The target is an archaeal RNA 2',3'-cyclic phosphodiesterase.

Target sequence: MVKALIRTFIAVELDPGFGGKIRQVQERFSEFDLKFVNPEIVHITLKFLGDIKESKVPSIAAALDSIMCEPFEAKIGGLGVFPKPSNPKVLWLGAEGNFETLHNDVETVLKPFGFKEDERGFTAHATLARVKSLNKDQKNSFINILKELKNIEIGSMQVNKVLLKKSTLTPEGPIYETLHTVYLD

Starting minibinder sequence: MLLKEYKFKNVFKVRIIKLDNGLYRVQDILLGGGEKIVATSDFKELEKAENLFDNIIDDTEERYYHNQ

The two are predicted to dock like this:
């Protein structure tokens, strides 16, 4: 049994009150071969840390306490895909707010730990589903629904905390555990 | 006995091995500097091993697309 490495990431949780609207959006895509994220665990990832030694958690948590970003209001809404509508792999909800500053602060405080950095811009989003397969006719239907819901509004929320999370992948999907909470102020 | 393996670029691979004791082993393997096994899970049922295999692929590819 491997016991020294844990899969971790830094995230902002969505308001639990958004679950119903998120589910309604996902149901609009139910005819397609998609793998849906449980609405209760939909989140905005700020940084993936990968598989780290559990012994590193206290020092990473302490570094995260140095984040300087102030609380801000976020608007959750809009639909998009990665990498592009003609080849959709990931269906996501957009998020507007001071996420770029928050992301940069996370990168800054964690820089001494030597995690992989991506120099390209950060786009705040919450994954709703992963696309398994679409034939040509399904792709046209998928794009039409995407256009119809492009400007969907889920709601507004205060972003006032950042979480260090452990991910355990199971046959039934991911299980998340909060290792540390950083309160913005 | 190797039953299936998936490799994604030079980023990671995952495989299912049938062990002599009848269990199915799923290995999550980091690439890039050689091969490093970062997680191992054993299951009595092949279906559970296959589900985990697929979930590792989905999770790791999403991470790749998220912060390319």
């Amino acid at each position: 049994m491997v016991k020294a490495l844990i899969r971790t990431f830094i995230a902002v949780e969505l308001d639990p009150g958004f679950g119903g609207k998120i589910r309604q959006v996902q149901e609009r895509f139910s005819e397609f071969d998609l793998k849906f994220v449980n609405p209760e665990i939909v989140h905005i990832t700020l940084k993936f840390l990968g598989d780290i030694k559990e012994s590193k958690v206290p020092s990473i948590a302490a570094a995260l306490d140095s984040i300087m970003c102030e609380p801000f209001e976020a608007k959750i809404g809009g639909l998009g895909v990665f990498p592009k509508p003609s080849n959709p792999k990931v269906l996501w909800l957009g998020a507007e707010g001071n996420f770029e500053t928050l992301h940069n602060d996370v990168e800054t405080v964690l820089k001494p730990f030597g995690f992989k950095e991506d120099e390209r811009g950060f786009t705040a989003h919450a994954t709703l589903a992963r696309v398994k397969s679409l034939n040509k006719d399904q792709k046209n239907s998928f794009i039409n629904i995407l256009k119809e819901l492009k400007n969907i509004e889920i709601g507004s929320m205060q972003v006032n905390k950042v979480l260090l999370k452990k991910s355990t992948l199971t046959p039934e999907g991911p299980i998340y555990e909060t290792l540390h909470t950083v309160y913005l102020d | 006995m190797l039953l299936k393996e998936y490799k994604f670029k030079n980023v990671f691979k995952v495989r299912i091995i049938k062990l002599d004791n009848g269990l199915y082993r799923v290995q999550d393997i980091l690439l890039g500097g050689g091969e490093k096994i970062v997680a191992t899970s054993d299951f009595k049922e092949l279906e559970k091993a296959e589900n985990l295999f697929d979930n590792i692929i989905d999770d790791t590819e999403e991470r790749y697309y998220h912060n390319q």

Every structure and outcome below is a computed view of the interface, not a laboratory result.

## Variant 1: I56A

Problem: I56, in the binder's helix, rests against target L169. On predicted binding, would you keep I56A or drop it?

Solution: Either way; predicted binding hardly shifts, and the starting design remains the parent sequence. Alanine only grazes L169, while binder N67 gains contacts with target D118, F122 and T123, which may offset the lost packing.

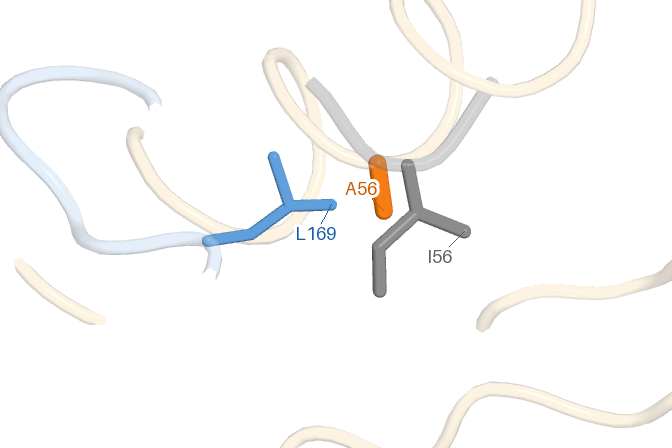
I56A beside target L169, with the old side chain gray, the new one orange and the target blue. These views use one predicted model apiece and draw its polar contacts as dashes; the text counts only contacts that most of the models share.

## Variant 2: D59S

Problem: Binder D59, in the helix, forms a salt bridge with target R7 and touches target L169. Does D59S improve predicted affinity?

Solution: No, predicted affinity drops, and the edit is discarded. Serine still touches L169 but loses the salt bridge, which probably matters because nothing replaces it.

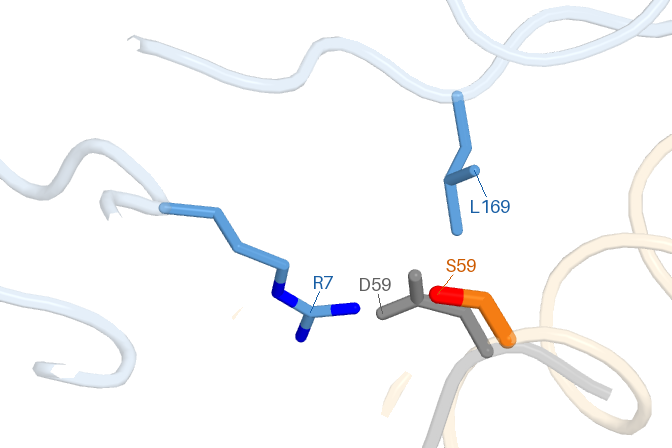
D59S with target R7 and L169.

## Variant 3: D59P+T60E

Problem: Binder D59 pairs with target R7, which the next helix residue, T60, only brushes. Is D59P+T60E predicted to hold the target more tightly?

Solution: Seemingly not; its modelled grip loosens greatly. E60 gains a salt bridge to R7, but P59 gives up both R7 and target L169. Binder R63 and H66 also lose packing against target R7 and F48, respectively. Proline may distort the helix, though its effect is not isolated.

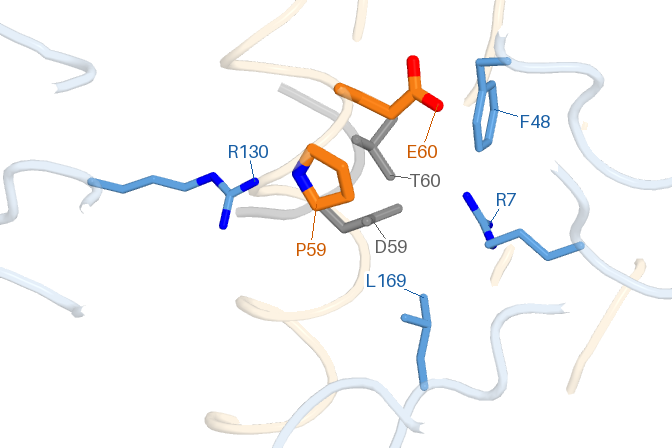
D59P+T60E with target R7, F48, R130 and L169.

## Variant 4: Q68F

Problem: The binder's last residue, Q68, sits in a loop and makes a backbone hydrogen bond to target R120. Would you expect Q68F to give a better binder?

Solution: No, the prediction is an equivalent binder, so the parent sequence stays. Phenylalanine finds no lasting contact, suggesting that the hydrogen bond contributes little.

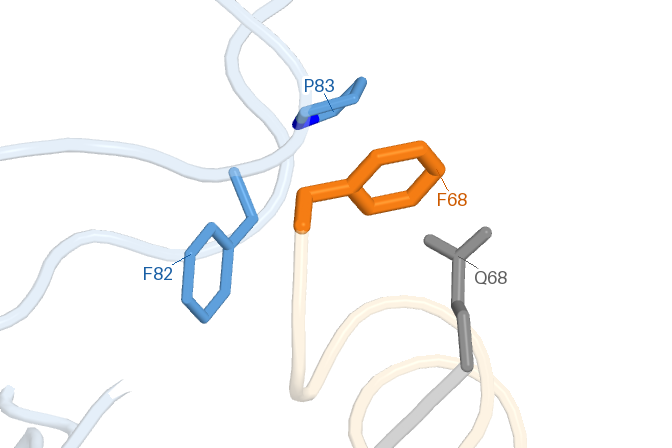
Q68F with target F82 and P83, the old binder overlaid on the new pose.

## Variant 5: L52Y+D58W

Problem: In the binder's helix, L52 lies against target L169, T170 and P171, while D58 forms salt bridges with target K35 and K132 and touches R130. Is the predicted effect of L52Y+D58W on affinity positive, negative or null?

Solution: Negative in the model. Y52 keeps the same partners, and W58 lies against target K35, V37 and R130 without either salt bridge. Removing an acid from this basic patch is a plausible cost, but tyrosine's bulk could also contribute.

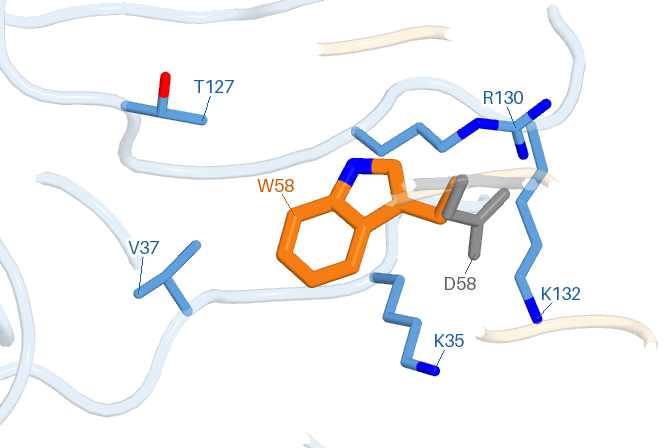
D58W with target K35, V37, R130 and K132.

## Variant 6: T60N

Problem: T60, in the binder's helix, scarcely reaches target R7. Does T60N leave predicted binding intact?

Solution: Yes, and predicted binding improves, so T60N enters the parent sequence. Asparagine forms a hydrogen bond with R7. Its amide oxygen extends farther than threonine's hydroxyl and is a good acceptor for arginine, which likely explains the gain.

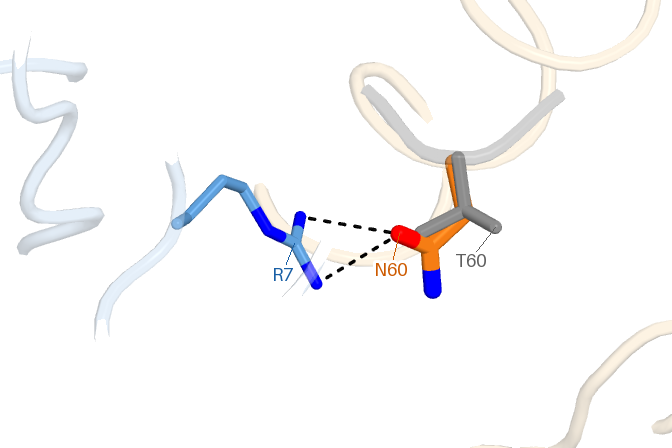
T60N with target R7.

## Variant 7: N51D

Problem: Binder N51, in the helix, leans on target P171. On predicted binding, would you keep N51D or drop it?

Solution: Either way; predicted binding is about level with the new parent sequence, which stays. Aspartate is similar in size and still meets P171, so this contact seems tolerant of a charge.

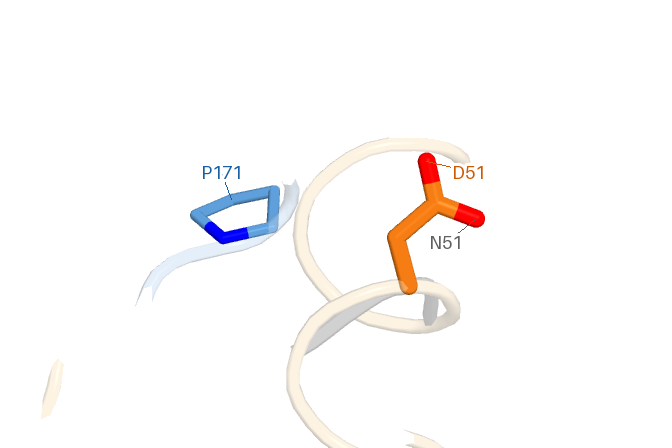
N51D with target P171.

## Variant 8: E62D+R63F

Problem: In the binder's helix, E62 hydrogen-bonds to target T127 and pairs with target R130. Binder R63 touches target F48 and pairs with target D51, but lies near the like charge of R7. Does E62D+R63F improve predicted affinity?

Solution: No, predicted affinity drops sharply. D62 keeps the R130 salt bridge but loses T127, and F63 meets target F48 and G50 without the bridge to D51. Binder V38 and Y65 also lose target D51 and P83, respectively. The shorter acid and rigid ring may seat the binder less well, but their effects cannot be separated.

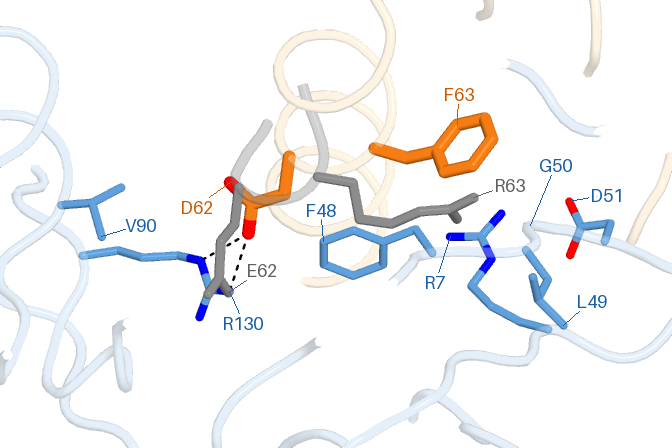
E62D+R63F with target R7, F48, G50, D51 and R130.

## Variant 9: R63M

Problem: Binder R63 sits among target F48, D51 and R7. Is R63M predicted to hold the target more tightly?

Solution: Seemingly not; its modelled grip stays similar, and R63 is retained. Methionine lies against R7 and F48. Losing the D51 salt bridge may be balanced by relief from R7's repulsion, so that loss alone is unlikely to explain variant 8.

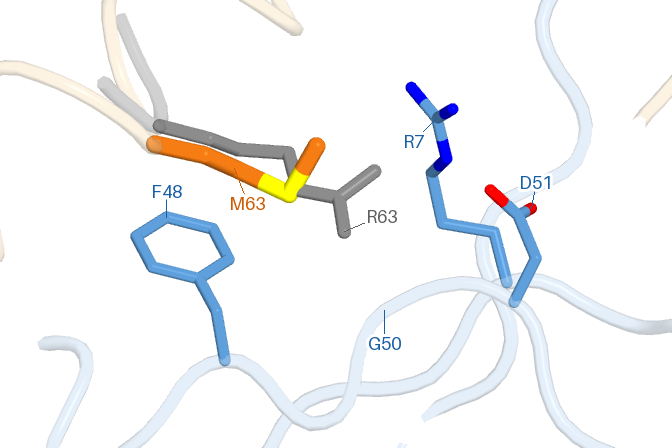
R63M with target R7, F48, G50 and D51.

## Variant 10: L52M+D58E

Problem: Binder L52 covers target L169, T170 and P171, and binder D58 bridges to target K35 and K132. Would you expect L52M+D58E to give a better binder?

Solution: No, a worse binder is predicted. Methionine keeps leucine's partners, while glutamate holds K35 but loses K132, and binder V38 slips off target D51. Both edits preserve general chemistry, so side-chain length or shape probably matters at one or both sites.

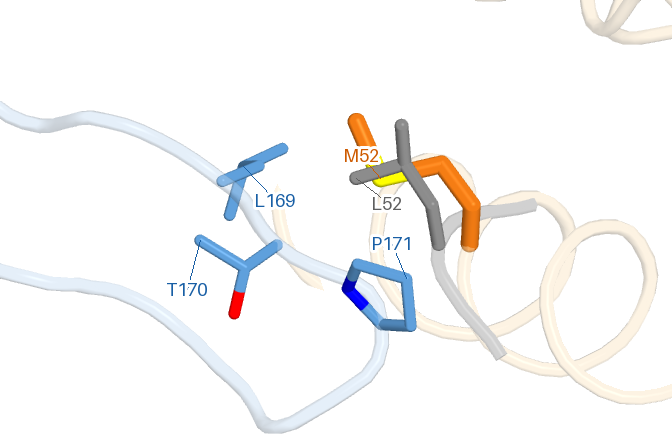
L52M with target L169, T170 and P171.

## Variant 11: N51V+H66Q

Problem: Binder N51 touches target P171, and binder H66, late in the helix, nestles against target T45, F48 and H125. Is the predicted effect of N51V+H66Q on affinity positive, negative or null?

Solution: Roughly null in the model, so neither edit is kept. Valine still touches P171. Glutamine trades T45 and F48 for packing against target F82 and hydrogen bonds to H125 and T127, while binder D59 gains a salt bridge to target R130. The gains and losses appear to cancel.

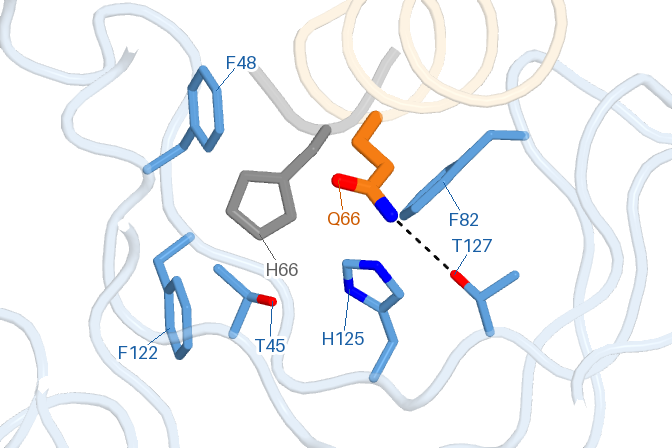
H66Q with target T45, F48, F82, H125 and T127.

## Variant 12: D59A+E62I

Problem: Binder D59 pairs with target R7, while binder E62 pairs with target R130 and hydrogen-bonds to T127. Does D59A+E62I leave predicted binding intact?

Solution: Yes, and predicted binding improves, so both edits join T60N in the parent sequence. A59 touches target L169, and I62 fits against T127 and R130. Binder D58 and E61 now form salt bridges with R130, although D58 loses target K132.

Isoleucine may supply nonpolar packing while neighboring acids take over the charge pairing. Unlike in variant 2, binder N60 is present to engage R7, which may make D59 dispensable. Neither edit can be credited alone.

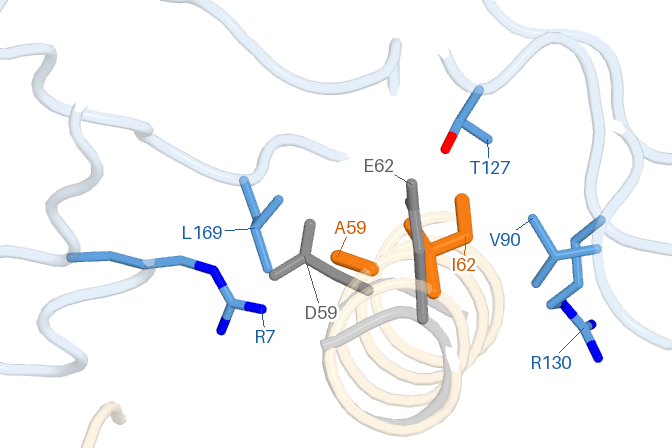
D59A+E62I with target R7, T127, R130 and L169.

## Variant 13: K48R+L52I

Problem: In the binder's helix, K48 touches target P171 and pairs with E172, while L52 covers target L169 through P171. On predicted binding, would you keep K48R+L52I or drop it?

Solution: Drop it; predicted binding suffers. Both new residues keep the old partners, including the salt bridge, so the contacts do not explain the decline.

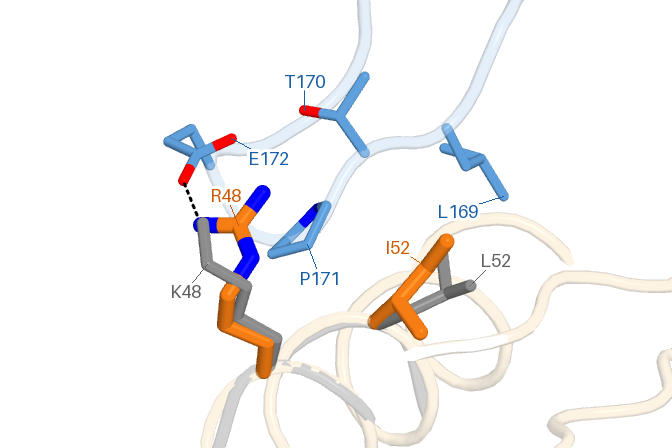
K48R+L52I with target L169, T170, P171 and E172.

## Variant 14: N51F+I62W

Problem: Binder N51 meets target P171, and binder I62 meets target T127 and R130. Does N51F+I62W improve predicted affinity?

Solution: No, predicted affinity falls steeply. F51 still touches P171, and W62 adds packing against target F48 and V90 and a hydrogen bond to T127. These contacts do not account for the loss. One or both rings may be too bulky to fit comfortably.

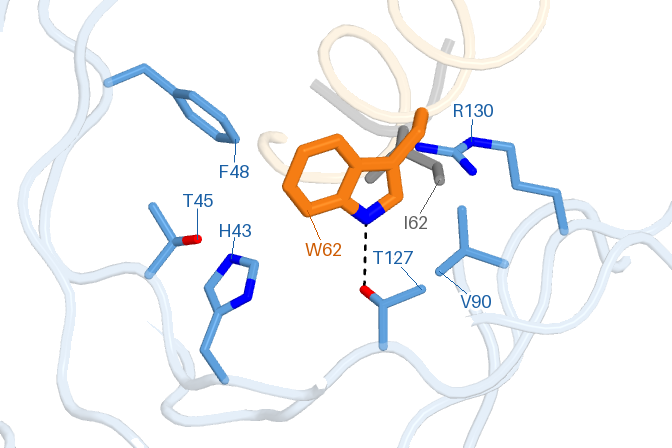
I62W with target F48, V90, T127 and R130.

## Variant 15: F43Y+Y65K

Problem: F43, in the binder's fourth strand, touches target P171. Binder Y65, in the helix, lies across target P83, K89 and V90. Is F43Y+Y65K predicted to hold the target more tightly?

Solution: Seemingly not; its modelled grip is far looser. Y43 keeps P171, but K65 leaves all three partners and only skims target R120. Binder H66 also loses its packing against target H125. Removing the ring at 65 is the likelier cause, though the edits are not tested apart.

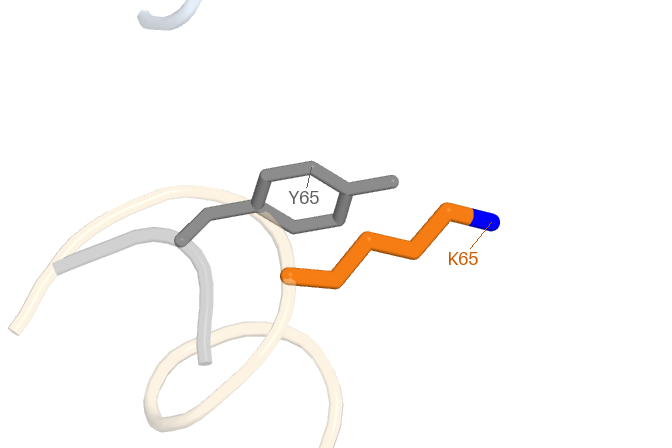
Y65K, with the old binder overlaid on the new pose and no target residue near enough to draw.

## Variant 16: T40I+I62V

Problem: T40, in the binder's fourth strand, has no stable target contact, while binder I62 rests on target T127 and R130. Would you expect T40I+I62V to give a better binder?

Solution: No, an equivalent binder is predicted, and the parent sequence stands. I40 also finds no partner. Valine keeps both of isoleucine's, suggesting that a smaller branched side chain suffices at 62.

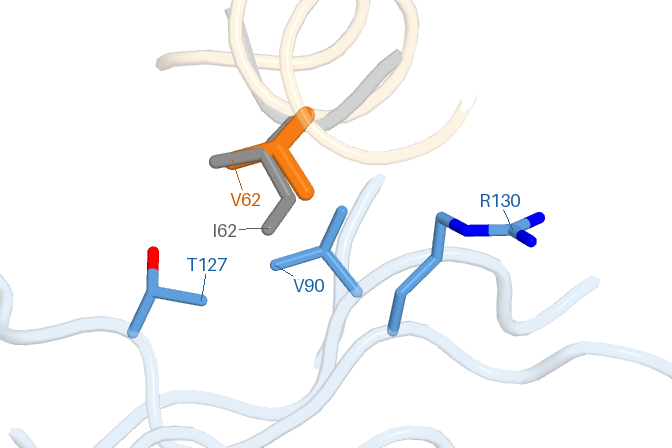
I62V with target V90, T127 and R130.

## Variant 17: K36L

Problem: K36, in the binder's fourth strand, makes only glancing contact with target L5. Is the predicted effect of K36L on affinity positive, negative or null?

Solution: Essentially null in the model, so K36 stays. Leucine makes no persistent contact, and the position is probably too peripheral to matter much.

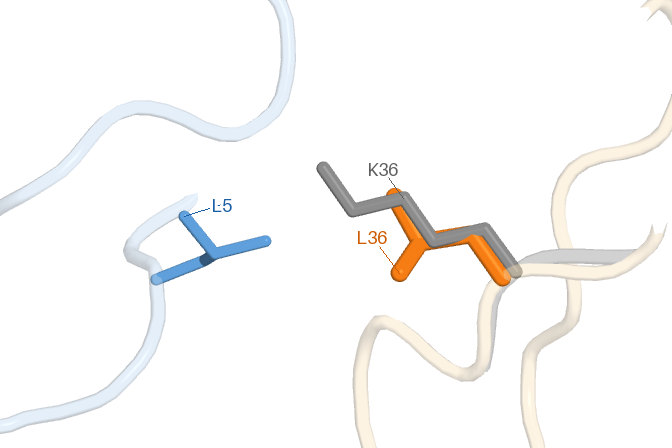
K36L with target L5.

## Variant 18: R63E+N67R

Problem: In the binder's helix, R63 touches target F48 near the like-charged R7, and N67 just reaches target D118 and R120. Does R63E+N67R leave predicted binding intact?

Solution: Yes, predicted binding is essentially untouched, and the parent sequence is unchanged. E63 keeps F48 and forms a salt bridge with R7, but R67 lands near the positive charge of target K116. A new repulsion may cancel the new attraction, or both may matter little.

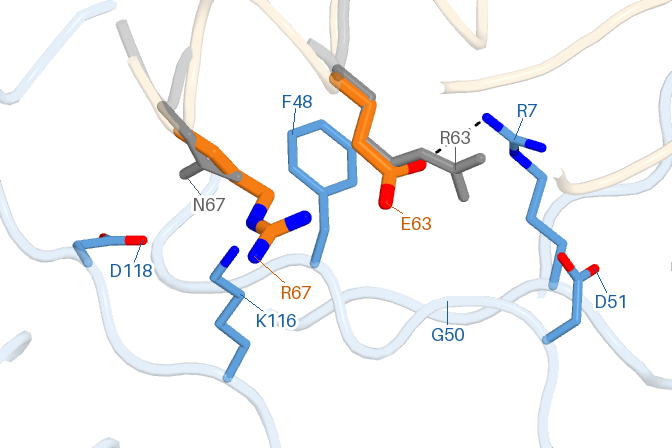
R63E+N67R with target R7, F48, K116 and D118.

## What this target wants

The best design carries D59A+T60N+E62I. It is predicted to bind far better than the starting design, and its interface is modelled with confidence.

Final sequence: MLLKEYKFKNVFKVRIIKLDNGLYRVQDILLGGGEKIVATSDFKELEKAENLFDNIIDANEIRYYHNQ

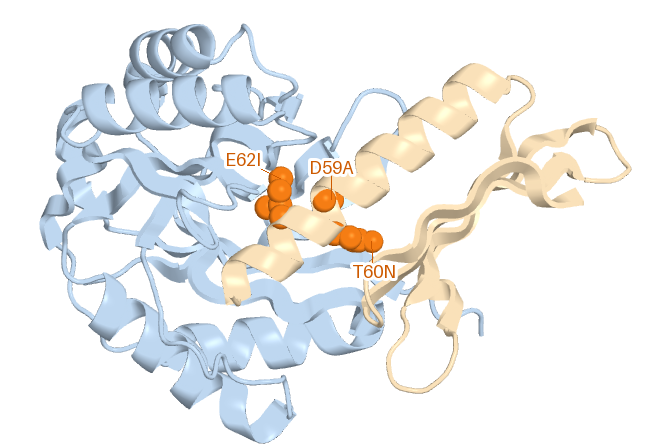
The final complex, with the target pale blue, the binder pale orange and the side chains changed by D59A+T60N+E62I as orange spheres.

The predictions favor a binder whose helix combines snug packing with polar partners for the target's basic residues. Target R7 takes a hydrogen bond from binder N60, the only gain traced to a single edit, and a salt bridge from binder D28 in the third strand. Acids at binder 58 and 61 complement target K35 and R130. In that setting, the models favor alanine at binder 59 together with a compact, branched, nonpolar residue at 62, either isoleucine or valine.

Packing flanks this center. On one side, binder F43, K48, L52 and N55 gather around target L169 through E172, with K48 supplying a salt bridge and N55 hydrogen bonds to the target backbone. Leucine is the safest choice at 52, since every variant replacing it fares worse, though always alongside another edit. On the other side, the predictions favor keeping the ring of binder Y65 against target P83, K89 and V90. Binder positions 36, 40, 56, 66, 67 and 68 tolerate the edits tried, as do 51 and 63 with nonaromatic replacements.

The predictions disfavor removing a partner of target R7 without a substitute. On the less certain evidence of paired edits, they also argue against proline within the binder's helix, replacing D58 or Y65, shortening 62 to aspartate, and placing large rings at 51, 62 or 63.